# Designing a nanobody against a phosphoribosyl transferase

A tryptophan, with its broad two-ring side chain, stands out in a loop of our target, a phosphoribosyl transferase from Parvularculaceae (possibly one domain of it). The surrounding site mixes loops and helices, with aromatic and charged residues. Every structure and effect here is computed at the interface, and none is measured.

Target sequence: MKLADKLLAFADAKPVVYALPRGGLPVAEEAAKRLHAPLDIILVRKLGAPGHEELAIGAIVDGAAPVTILHKDIIAELGVSEAYIEKTKKAALEEIERRRALYMKDRPPVSPKDRTVIIVDDGLATGATMEAAATAMRKAGAAKIVVAVPVAPEEAVRDLAKIADEVIAVATPSPFWSVGGWYQSFPQLTDDDVVETLARHHAQTPSNEDRNTP

Starting nanobody: QVQLQESGGGLVQAGGSLRLSCAASGRTFSNYQFGWFRQAPGKEREFVAAINWRSGTTYDADSVKGRFAISRDNAKNTVYLQMNSLKPEDTAVYYCAAQDLGASDSVSGLKEYWGQGTQVTVSS

Predicted starting complex, target first:
Amino acid sequence: MKLADKLLAFADAKPVVYALPRGGLPVAEEAAKRLHAPLDIILVRKLGAPGHEELAIGAIVDGAAPVTILHKDIIAELGVSEAYIEKTKKAALEEIERRRALYMKDRPPVSPKDRTVIIVDDGLATGATMEAAATAMRKAGAAKIVVAVPVAPEEAVRDLAKIADEVIAVATPSPFWSVGGWYQSFPQLTDDDVVETLARHHAQTPSNEDRNTP
Amino acid sequence: QVQLQESGGGLVQAGGSLRLSCAASGRTFSNYQFGWFRQAPGKEREFVAAINWRSGTTYDADSVKGRFAISRDNAKNTVYLQMNSLKPEDTAVYYCAAQDLGASDSVSGLKEYWGQGTQVTVSS
Repeated sequence: MKLADKLLAFADAKPVVYALPRGGLPVAEEAAKRLHAPLDIILVRKLGAPGHEELAIGAIVDGAAPVTILHKDIIAELGVSEAYIEKTKKAALEEIERRRALYMKDRPPVSPKDRTVIIVDDGLATGATMEAAATAMRKAGAAKIVVAVPVAPEEAVRDLAKIADEVIAVATPSPFWSVGGWYQSFPQLTDDDVVETLARHHAQTPSNEDRNTP
Repeated sequence: QVQLQESGGGLVQAGGSLRLSCAASGRTFSNYQFGWFRQAPGKEREFVAAINWRSGTTYDADSVKGRFAISRDNAKNTVYLQMNSLKPEDTAVYYCAAQDLGASDSVSGLKEYWGQGTQVTVSS
């Protein structure tokens, strides 16, 4: 795939590949295979505005210290209460914890600290989910943050470049239309698909515990 | 669930003007992108113009740049296509389309909505 080819430049950095599930996982798996890199996930949950849940007021990213991203201008414009924000954050975090337990089972997480991290999704629309993921990786001590997607709007690429060290988009169509044209056979992934993919990659990739050679 | 209804098509002489309207109903459109496409007989549908609902940013196809202008009226949930300096090659069925760019964490969750089309005929 064209994205994985562009990522070969990072092979010597011993990168870690993180997928934004569910749609990002097949793309991330191919990249991780090409790079001989570990594959993990990042769980992000958008926080919806009251009465307008399609309008994001922020996002939560999981981790040892969950990261909350708030869109303060939207919150102020809509008069969103602190009580609503806290309630919505709590619900989002509970869902994130449930999904992590489902997907990761007993597999140890791969630490981003001092690593080159490659965060992958199947494509960006607003870029807000990827922005939250990249911000969380910076907070976790990643040495270098690479955002990688097959397709994104130019505006999203520019905005993410303010956060990530590199942003790689195979295509930046203008205008951003006809999603089916970019993903001719776009699968609807299930939770079981995610579990199977992570298990398959883990079995094919040596862990730190299996490295007994110099 | 977005419904789109075009209007304003018709017959016009070359050099003339028309304004197409696309009335949208359903949901709040803050993260939507709206656009106009056209399809001439025997040809594939082609992009004409688009507007991001929130930002007002517009995009024009090269074939219509400087002649057509897309705009919106937030209060009426309506998108317009002002067509000036019309040529016979602008003759087509014009379709309104919408896409919610903020609907999904992944591209696979995006949906497109299309109107029924309105005929524009430019006589020479």

Numbering runs sequentially along each chain, without an antibody scheme. Changes are always in the binder, mostly in its binding loops, CDR1 to CDR3. Each mutant is made from the running best and compared with it.

## 1. Mutant Q33I+A98F+D105R+V107T

Problem: The starting design has no reliable pose, so Gln33 in CDR1 and these CDR3 residues have no assignable partners. Characterise the predicted binding outcome.

Solution: Impaired binding is predicted. The mutant also lacks a reliable pose, leaving no contacts to explain the drop. The start remains the running best.

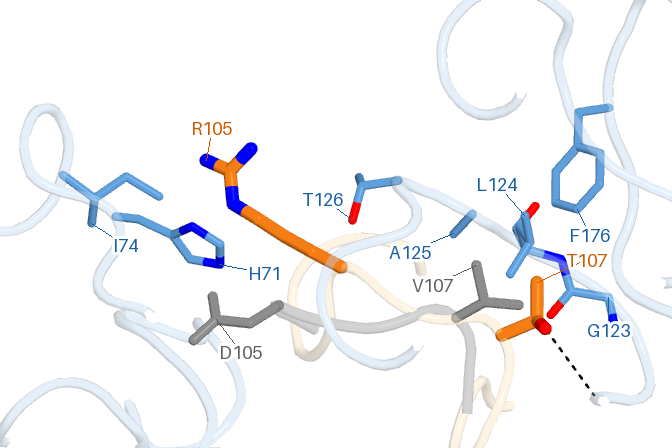
V107T and D105R near target Leu124, Ala125 and Phe176, with the old binder laid onto the new pose, old side chains gray, new ones orange and target residues blue. Throughout, dashed lines are the polar contacts of just the one model drawn; only those that persist from model to model count as bonds in the text.

## 2. Mutant N52R+S55R+Y59F+S108F

Problem: Three changes fall in CDR2 and one in CDR3, again without known partners. For predicted binding, is this an upgrade or a downgrade?

Solution: An upgrade, and the new running best. Binder Arg52 and Arg55 form salt bridges with target Glu155 and Asp159. Binder Phe108 packs against target Asp122, Tyr183 and Phe186, while Phe59 only grazes the target. Charge pairing and aromatic packing probably help together, though no single change can take the credit.

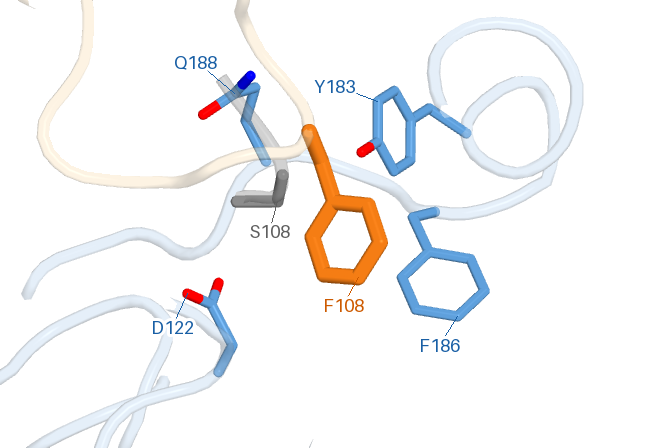
S108F with target Asp122, Tyr183, Phe186 and Gln188.

## 3. Mutant G35V+R54G+Q99R+L101G

Problem: Binder Gly35 grazes target Trp177, and Gln99 packs against it. Binder Arg54 hydrogen-bonds to target His71 and rests on Ile74; Leu101 rests on target Phe176. Tell me whether these changes affect modelled binding.

Solution: They seem to: modelled binding weakens greatly, and the pose becomes uncertain. The new glycines remove packing side chains, but any of the four changes could be responsible.

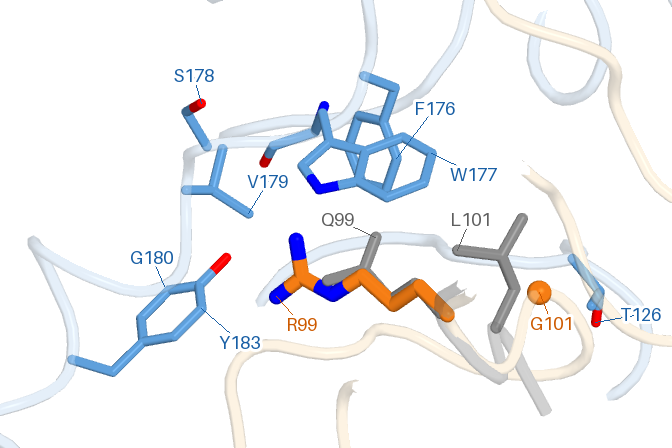
Q99R and L101G near target Phe176 and Trp177, with the mutant laid onto the earlier pose.

## 4. Mutant G35P

Problem: Binder Gly35, in CDR1, lightly touches target Trp177. Characterise the predicted outcome of a proline here.

Solution: Severely impaired binding is predicted, with no dependable pose. Proline adds bulk and restricts the backbone. Together with the earlier valine mutant, this suggests there may be little room here.

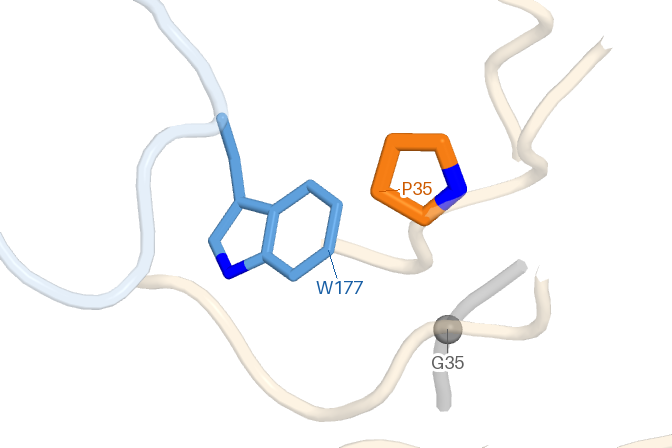
G35P beside target Trp177.

## 5. Mutant S104G

Problem: Binder Ser104, in CDR3, just brushes target Lys46. For expected binding, is S104G an upgrade or a downgrade?

Solution: An upgrade, and it is carried forward. Gly104 has no lasting target contact, but binder Phe108 gains packing on target Gly180. Glycine's flexible backbone may let the loop settle more comfortably.

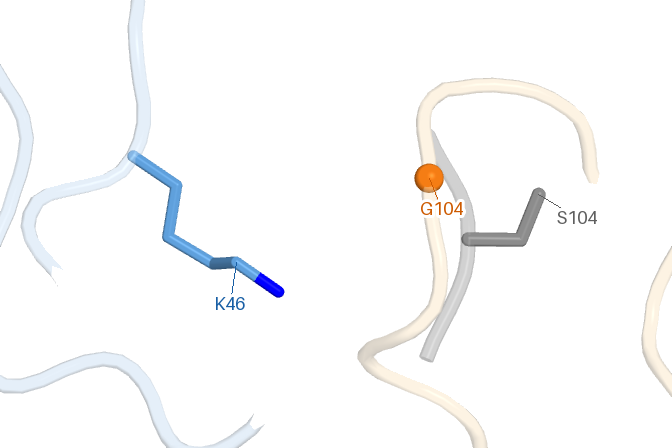
S104G near target Lys46.

## 6. Mutant L110V

Problem: Binder Leu110, in CDR3, makes no consistent target contact. Tell me whether L110V affects predicted binding.

Solution: It seems to: predicted binding weakens sharply, and no clear pose remains. Target contacts do not explain this; the leucine may support the loop's own shape.

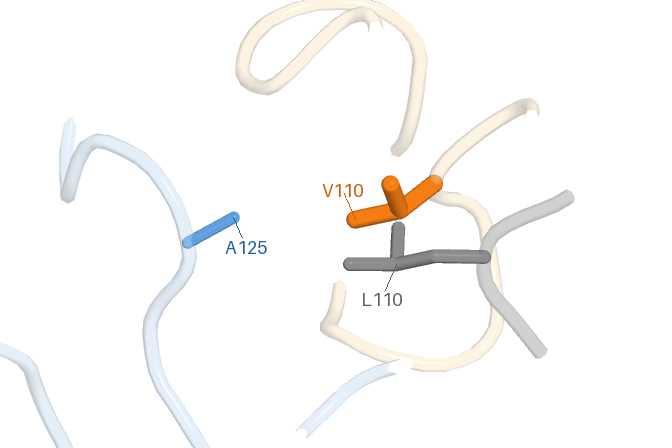
L110V near target Ala125.

## 7. Mutant T28L+A97L+D105S+S106D

Problem: Binder Thr28 grazes target His52 and Glu54, and Asp105 grazes target Pro21 and Asp121. Binder Ala97 packs on target Trp177, while Ser106 hydrogen-bonds to target Asp122. Characterise the computed outcome.

Solution: Computed binding is heavily impaired, and the placement is unreliable. An aspartate at 106 could repel target Asp122, and a leucine at 97 could crowd the tryptophan. Neither idea is tested alone.

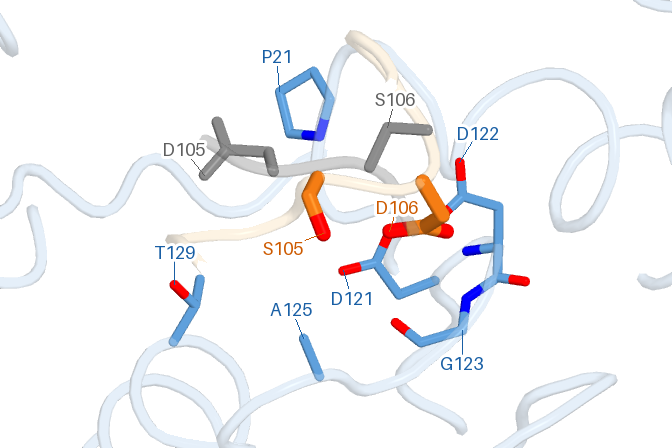
D105S and S106D near target Asp121 and Asp122, with the mutant laid onto the earlier pose.

## 8. Mutant R27K+G35D+R52E+A97Y

Problem: Binder Arg27 packs on target Glu54, and Arg52 pairs with target Glu155. Binder Gly35 and Ala97 border target Trp177. For predicted binding, is this an upgrade or a downgrade?

Solution: A large downgrade, without a trustworthy pose. R52E would turn attraction into repulsion, and the two small residues beside the tryptophan both grow. Either effect could contribute.

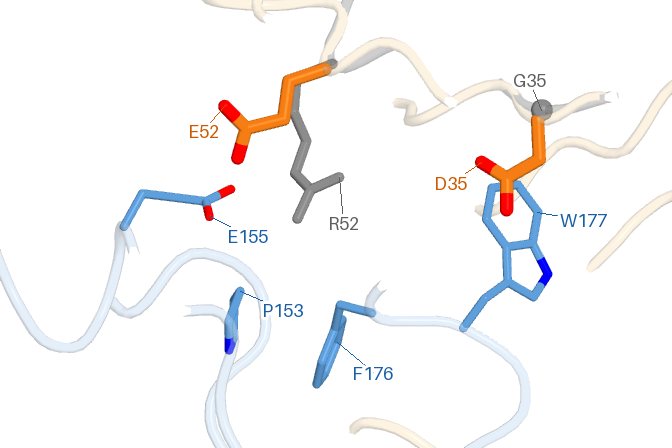
R52E and G35D near target Glu155 and Trp177, with the mutant laid onto the earlier pose.

## 9. Mutant A50G+D105L+F108Y+E112D

Problem: Binder Ala50 packs on target Trp177, and Glu112 hydrogen-bonds to it. Binder Asp105 skims target Pro21 and Asp121; Phe108 lies against target Asp122, Val179, Gly180 and Tyr183. Tell me whether these changes affect expected binding.

Solution: They seem to: expected binding falls steeply, and the pose is in doubt. Three changes look conservative, yet losing a methyl, adding a hydroxyl or shortening a hydrogen-bonding side chain can each spoil a close fit. The culprit is unresolved.

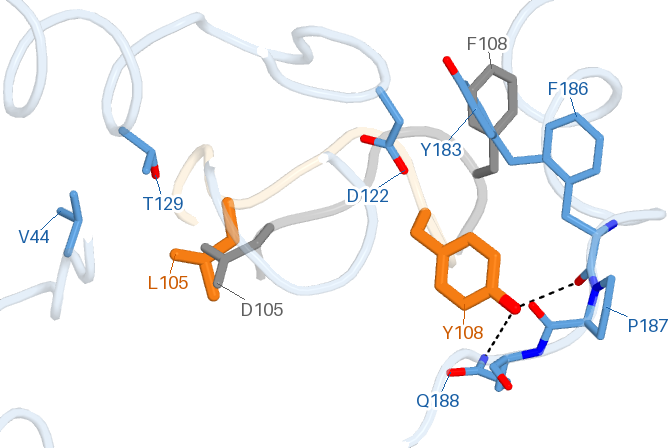
F108Y and D105L with target Asp122, Thr129, Tyr183 and Phe186.

## 10. Mutant S30G+Q33M+R55S+F108S

Problem: Binder Ser30 brushes target Leu55. Binder Gln33 hydrogen-bonds to the backbone of target Phe176 and packs on Trp177. Binder Arg55 pairs with target Asp159, and Phe108 nestles by target Tyr183. Characterise the predicted outcome.

Solution: Greatly impaired binding is predicted, with no settled pose. Giving up a hydrogen bond, a salt bridge and an aromatic ring together probably costs too much.

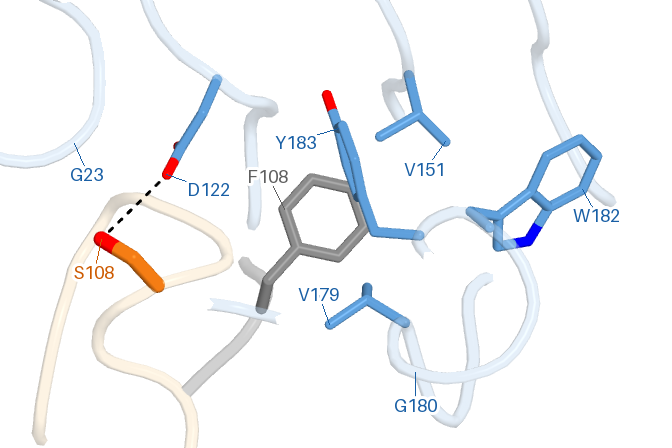
F108S with target Asp122, Val179, Gly180 and Tyr183.

## 11. Mutant L101R

Problem: Binder Leu101, in CDR3, packs against target Ala125 and Phe176. For modelled binding, is L101R an upgrade or a downgrade?

Solution: A steep downgrade, and the model cannot place the mutant reliably. A long, charged side chain probably fits these nonpolar partners less well than leucine does.

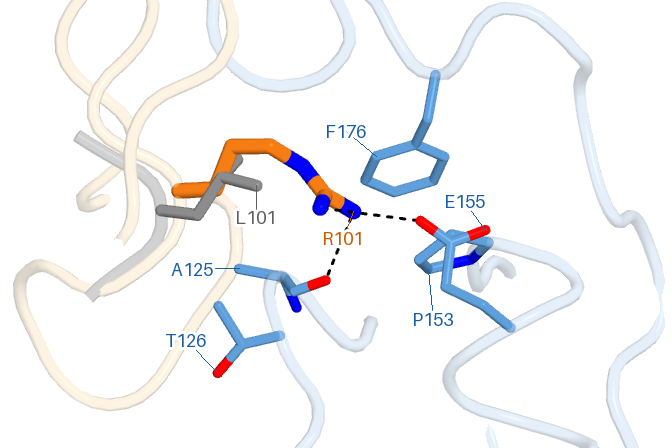
L101R with target Ala125, Phe176 and Glu155.

## 12. Mutant L101I

Problem: The same leucine, against target Ala125 and Phe176, now becomes its isomer. Tell me whether L101I affects predicted binding.

Solution: It seems to: predicted binding weakens greatly, again without a clear pose. Isoleucine is similarly greasy but branches nearer the backbone. With glycine and arginine mutants also faring badly, leucine's particular shape appears to matter in this pose.

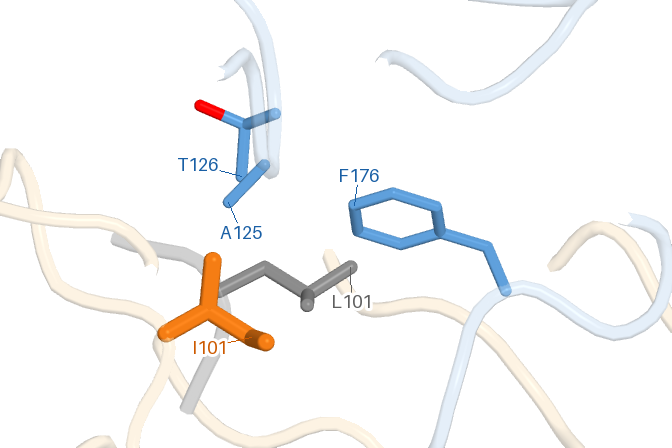
L101I with target Ala125, Thr126 and Phe176.

## 13. Mutant R52N+R55S+F59Y+F108S

Problem: These changes restore four starting residues while keeping Gly104. Binder Arg52 and Arg55 pair with target Glu155 and Asp159, Phe59 grazes target Glu155 and Ser174, and Phe108 packs by target Tyr183. Characterise the computed outcome.

Solution: Computed binding is impaired, and the pose turns uncertain. Gly104 alone does not appear to hold the complex, which supports the value of the four as a group.

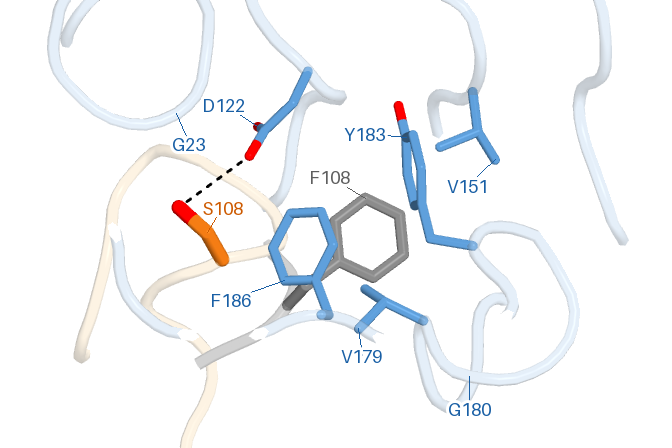
F108S with target Asp122, Val151, Tyr183 and Phe186.

## 14. Mutant A98Q

Problem: Binder Ala98, in CDR3, makes only glancing contact with target Trp177. For predicted binding, is A98Q an upgrade or a downgrade?

Solution: A large upgrade, and the new running best. Gln98 still only grazes the tryptophan, but the pose shifts. Binder Phe29 and Ser30 now pack on target His52 and Glu54, and Tyr32 hydrogen-bonds to the backbone of target Ala125. Binder Val107 loses its packing on target Leu124. The benefit looks indirect, perhaps through rearranged loops.

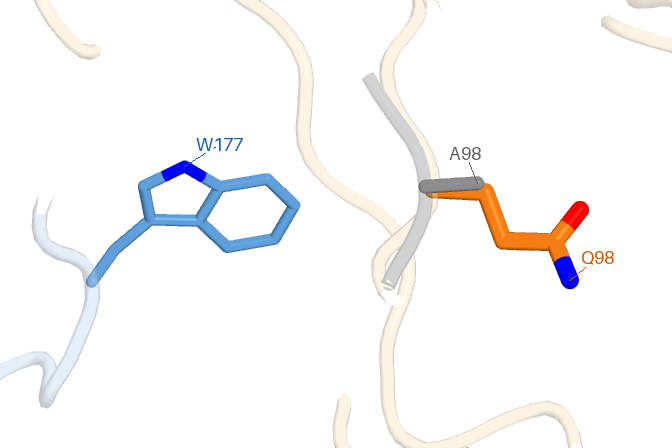
A98Q beside target Trp177.

## 15. Mutant Y32F

Problem: Binder Tyr32, in CDR1, hydrogen-bonds to the backbone of target Ala125 and packs on Ala125, Thr126 and Phe176. Tell me whether Y32F affects expected binding.

Solution: It doesn't appear to, so the running best keeps tyrosine. Phe32 loses the hydrogen bond but retains the packing, suggesting that the ring matters more than the hydroxyl.

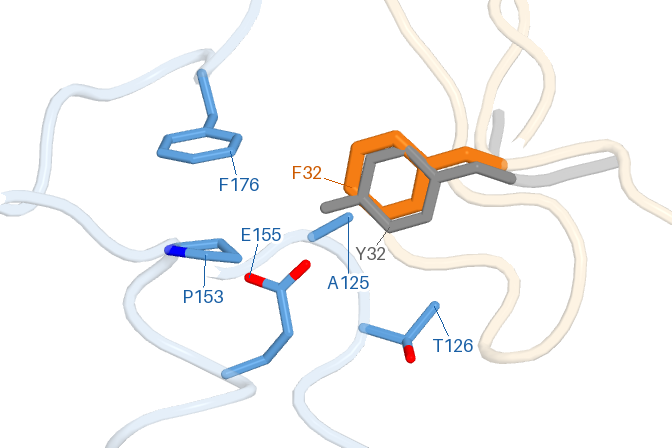
Y32F with target Ala125, Thr126 and Phe176.

## 16. Mutant R27T+F34I+A50V+R54Y

Problem: Binder Arg27 brushes target Glu54. Binder Phe34 grazes target Trp177, Ala50 packs on it, and Arg54 now has no regular partner. Characterise the predicted outcome.

Solution: Impaired binding is predicted. Binder Thr27 has no lasting contact, Ile34 and Val50 keep their predecessors' contacts, and Tyr54 packs on target Thr126 and Ala128. Binder Arg55 gains a salt bridge to target Glu131, and Phe59 replaces it in packing on target Glu155. Binder Arg52 and Phe59 both lose their hold on target Pro175, which may outweigh the gains.

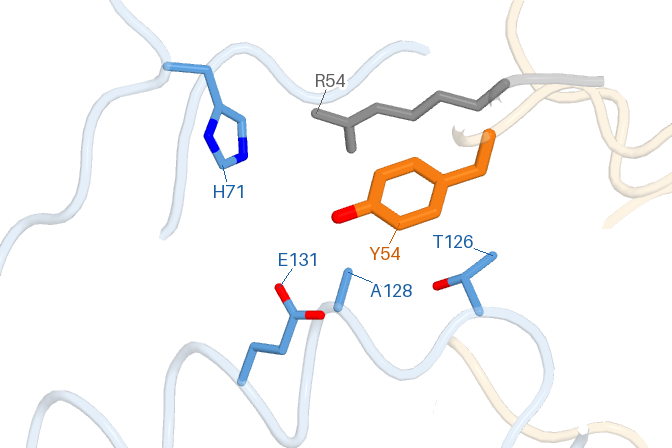
R54Y with target His71, Thr126, Ala128 and Glu131.

## 17. Mutant D105F

Problem: In the current pose, binder Asp105 nestles against target Ala125 to Gly127. It hydrogen-bonds to the backbone from Ala125 through Ala128 and to the Thr126 side chain. For modelled binding, is D105F an upgrade or a downgrade?

Solution: A large downgrade, with no reliable pose. This target loop resembles a phosphate-binding motif, whose backbone NH groups would welcome a carboxylate. A phenyl ring cannot replace those bonds and is probably too bulky.

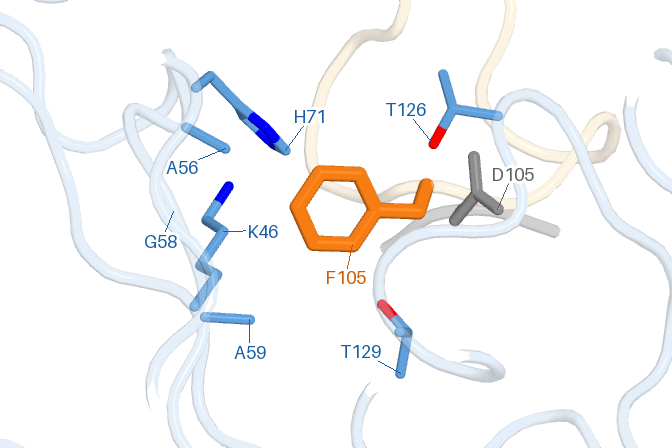
D105F with target Lys46, Thr126 and Thr129.

## 18. Mutant S30R+R52P+G102P+F108N

Problem: Binder Ser30 packs on target Glu54, and Gly102 grazes target Lys46. Binder Arg52 bonds to target Glu155 and the Pro175 backbone. Binder Phe108 packs among target Asp122, Gly123, Val151, Trp182 and Tyr183. Tell me whether these changes affect predicted binding.

Solution: They seem to: predicted binding weakens greatly, and the pose moves. Binder Arg30 gains a salt bridge to target Glu77, and Pro102 a backbone hydrogen bond to target Lys46. However, Pro52 has no steady partner, Asn108 only skims the pocket, and Arg55 loses its bridge to target Asp159. The new contacts apparently cannot repay these losses.

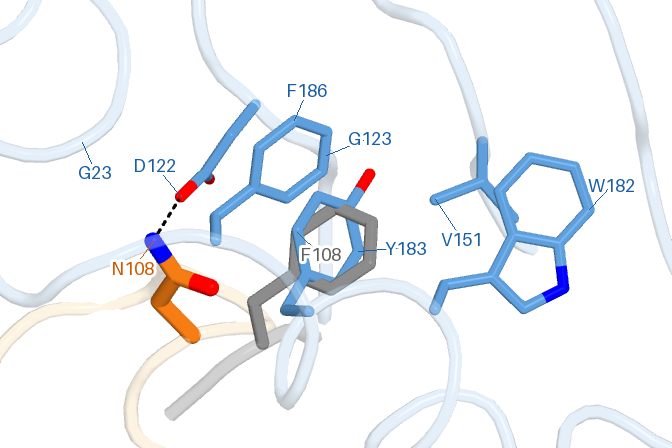
F108N with target Asp122, Val151, Trp182 and Tyr183.

## What this target wants

The overall best is mutant 14, carrying N52R+S55R+Y59F+A98Q+S104G+S108F. It is predicted to bind far better than the start, with moderate confidence in its interface.

Final sequence: QVQLQESGGGLVQAGGSLRLSCAASGRTFSNYQFGWFRQAPGKEREFVAAIRWRRGTTFDADSVKGRFAISRDNAKNTVYLQMNSLKPEDTAVYYCAQQDLGAGDSVFGLKEYWGQGTQVTVSS

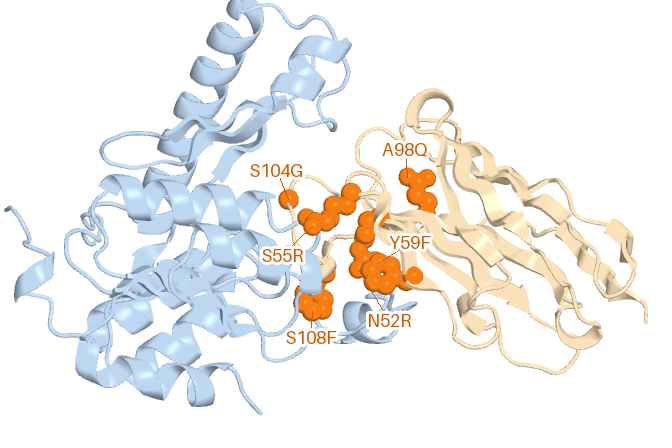
The whole final complex, with the target pale blue, the binder pale orange and side chains that differ from the start as orange spheres.

The predictions favor a close fit around target Trp177, supplied by binder Gln33, Phe37, Ala50, Ala97, Gln99 and Glu112, with glycine kept at nearby position 35. They favor aspartate at binder 105 for the backbone of target Ala125 to Ala128, and an aromatic ring at 32 beside target Phe176. Binder Ser106 and Val107 add hydrogen bonds to target Asp122 and Gly123.

As a group, they also favor arginines at binder 52 and 55 facing target Glu155 and Asp159, phenylalanine at 59 against target Pro175, and phenylalanine at 108 by target Trp182 and Tyr183. Gln98, Gly104 and Leu110 seem to help the binder indirectly.

The predictions discourage bulk at binder 35 or 105, replacing Leu101 (tested only in the earlier pose), and trading the salt bridges and aromatic packing for scattered new contacts.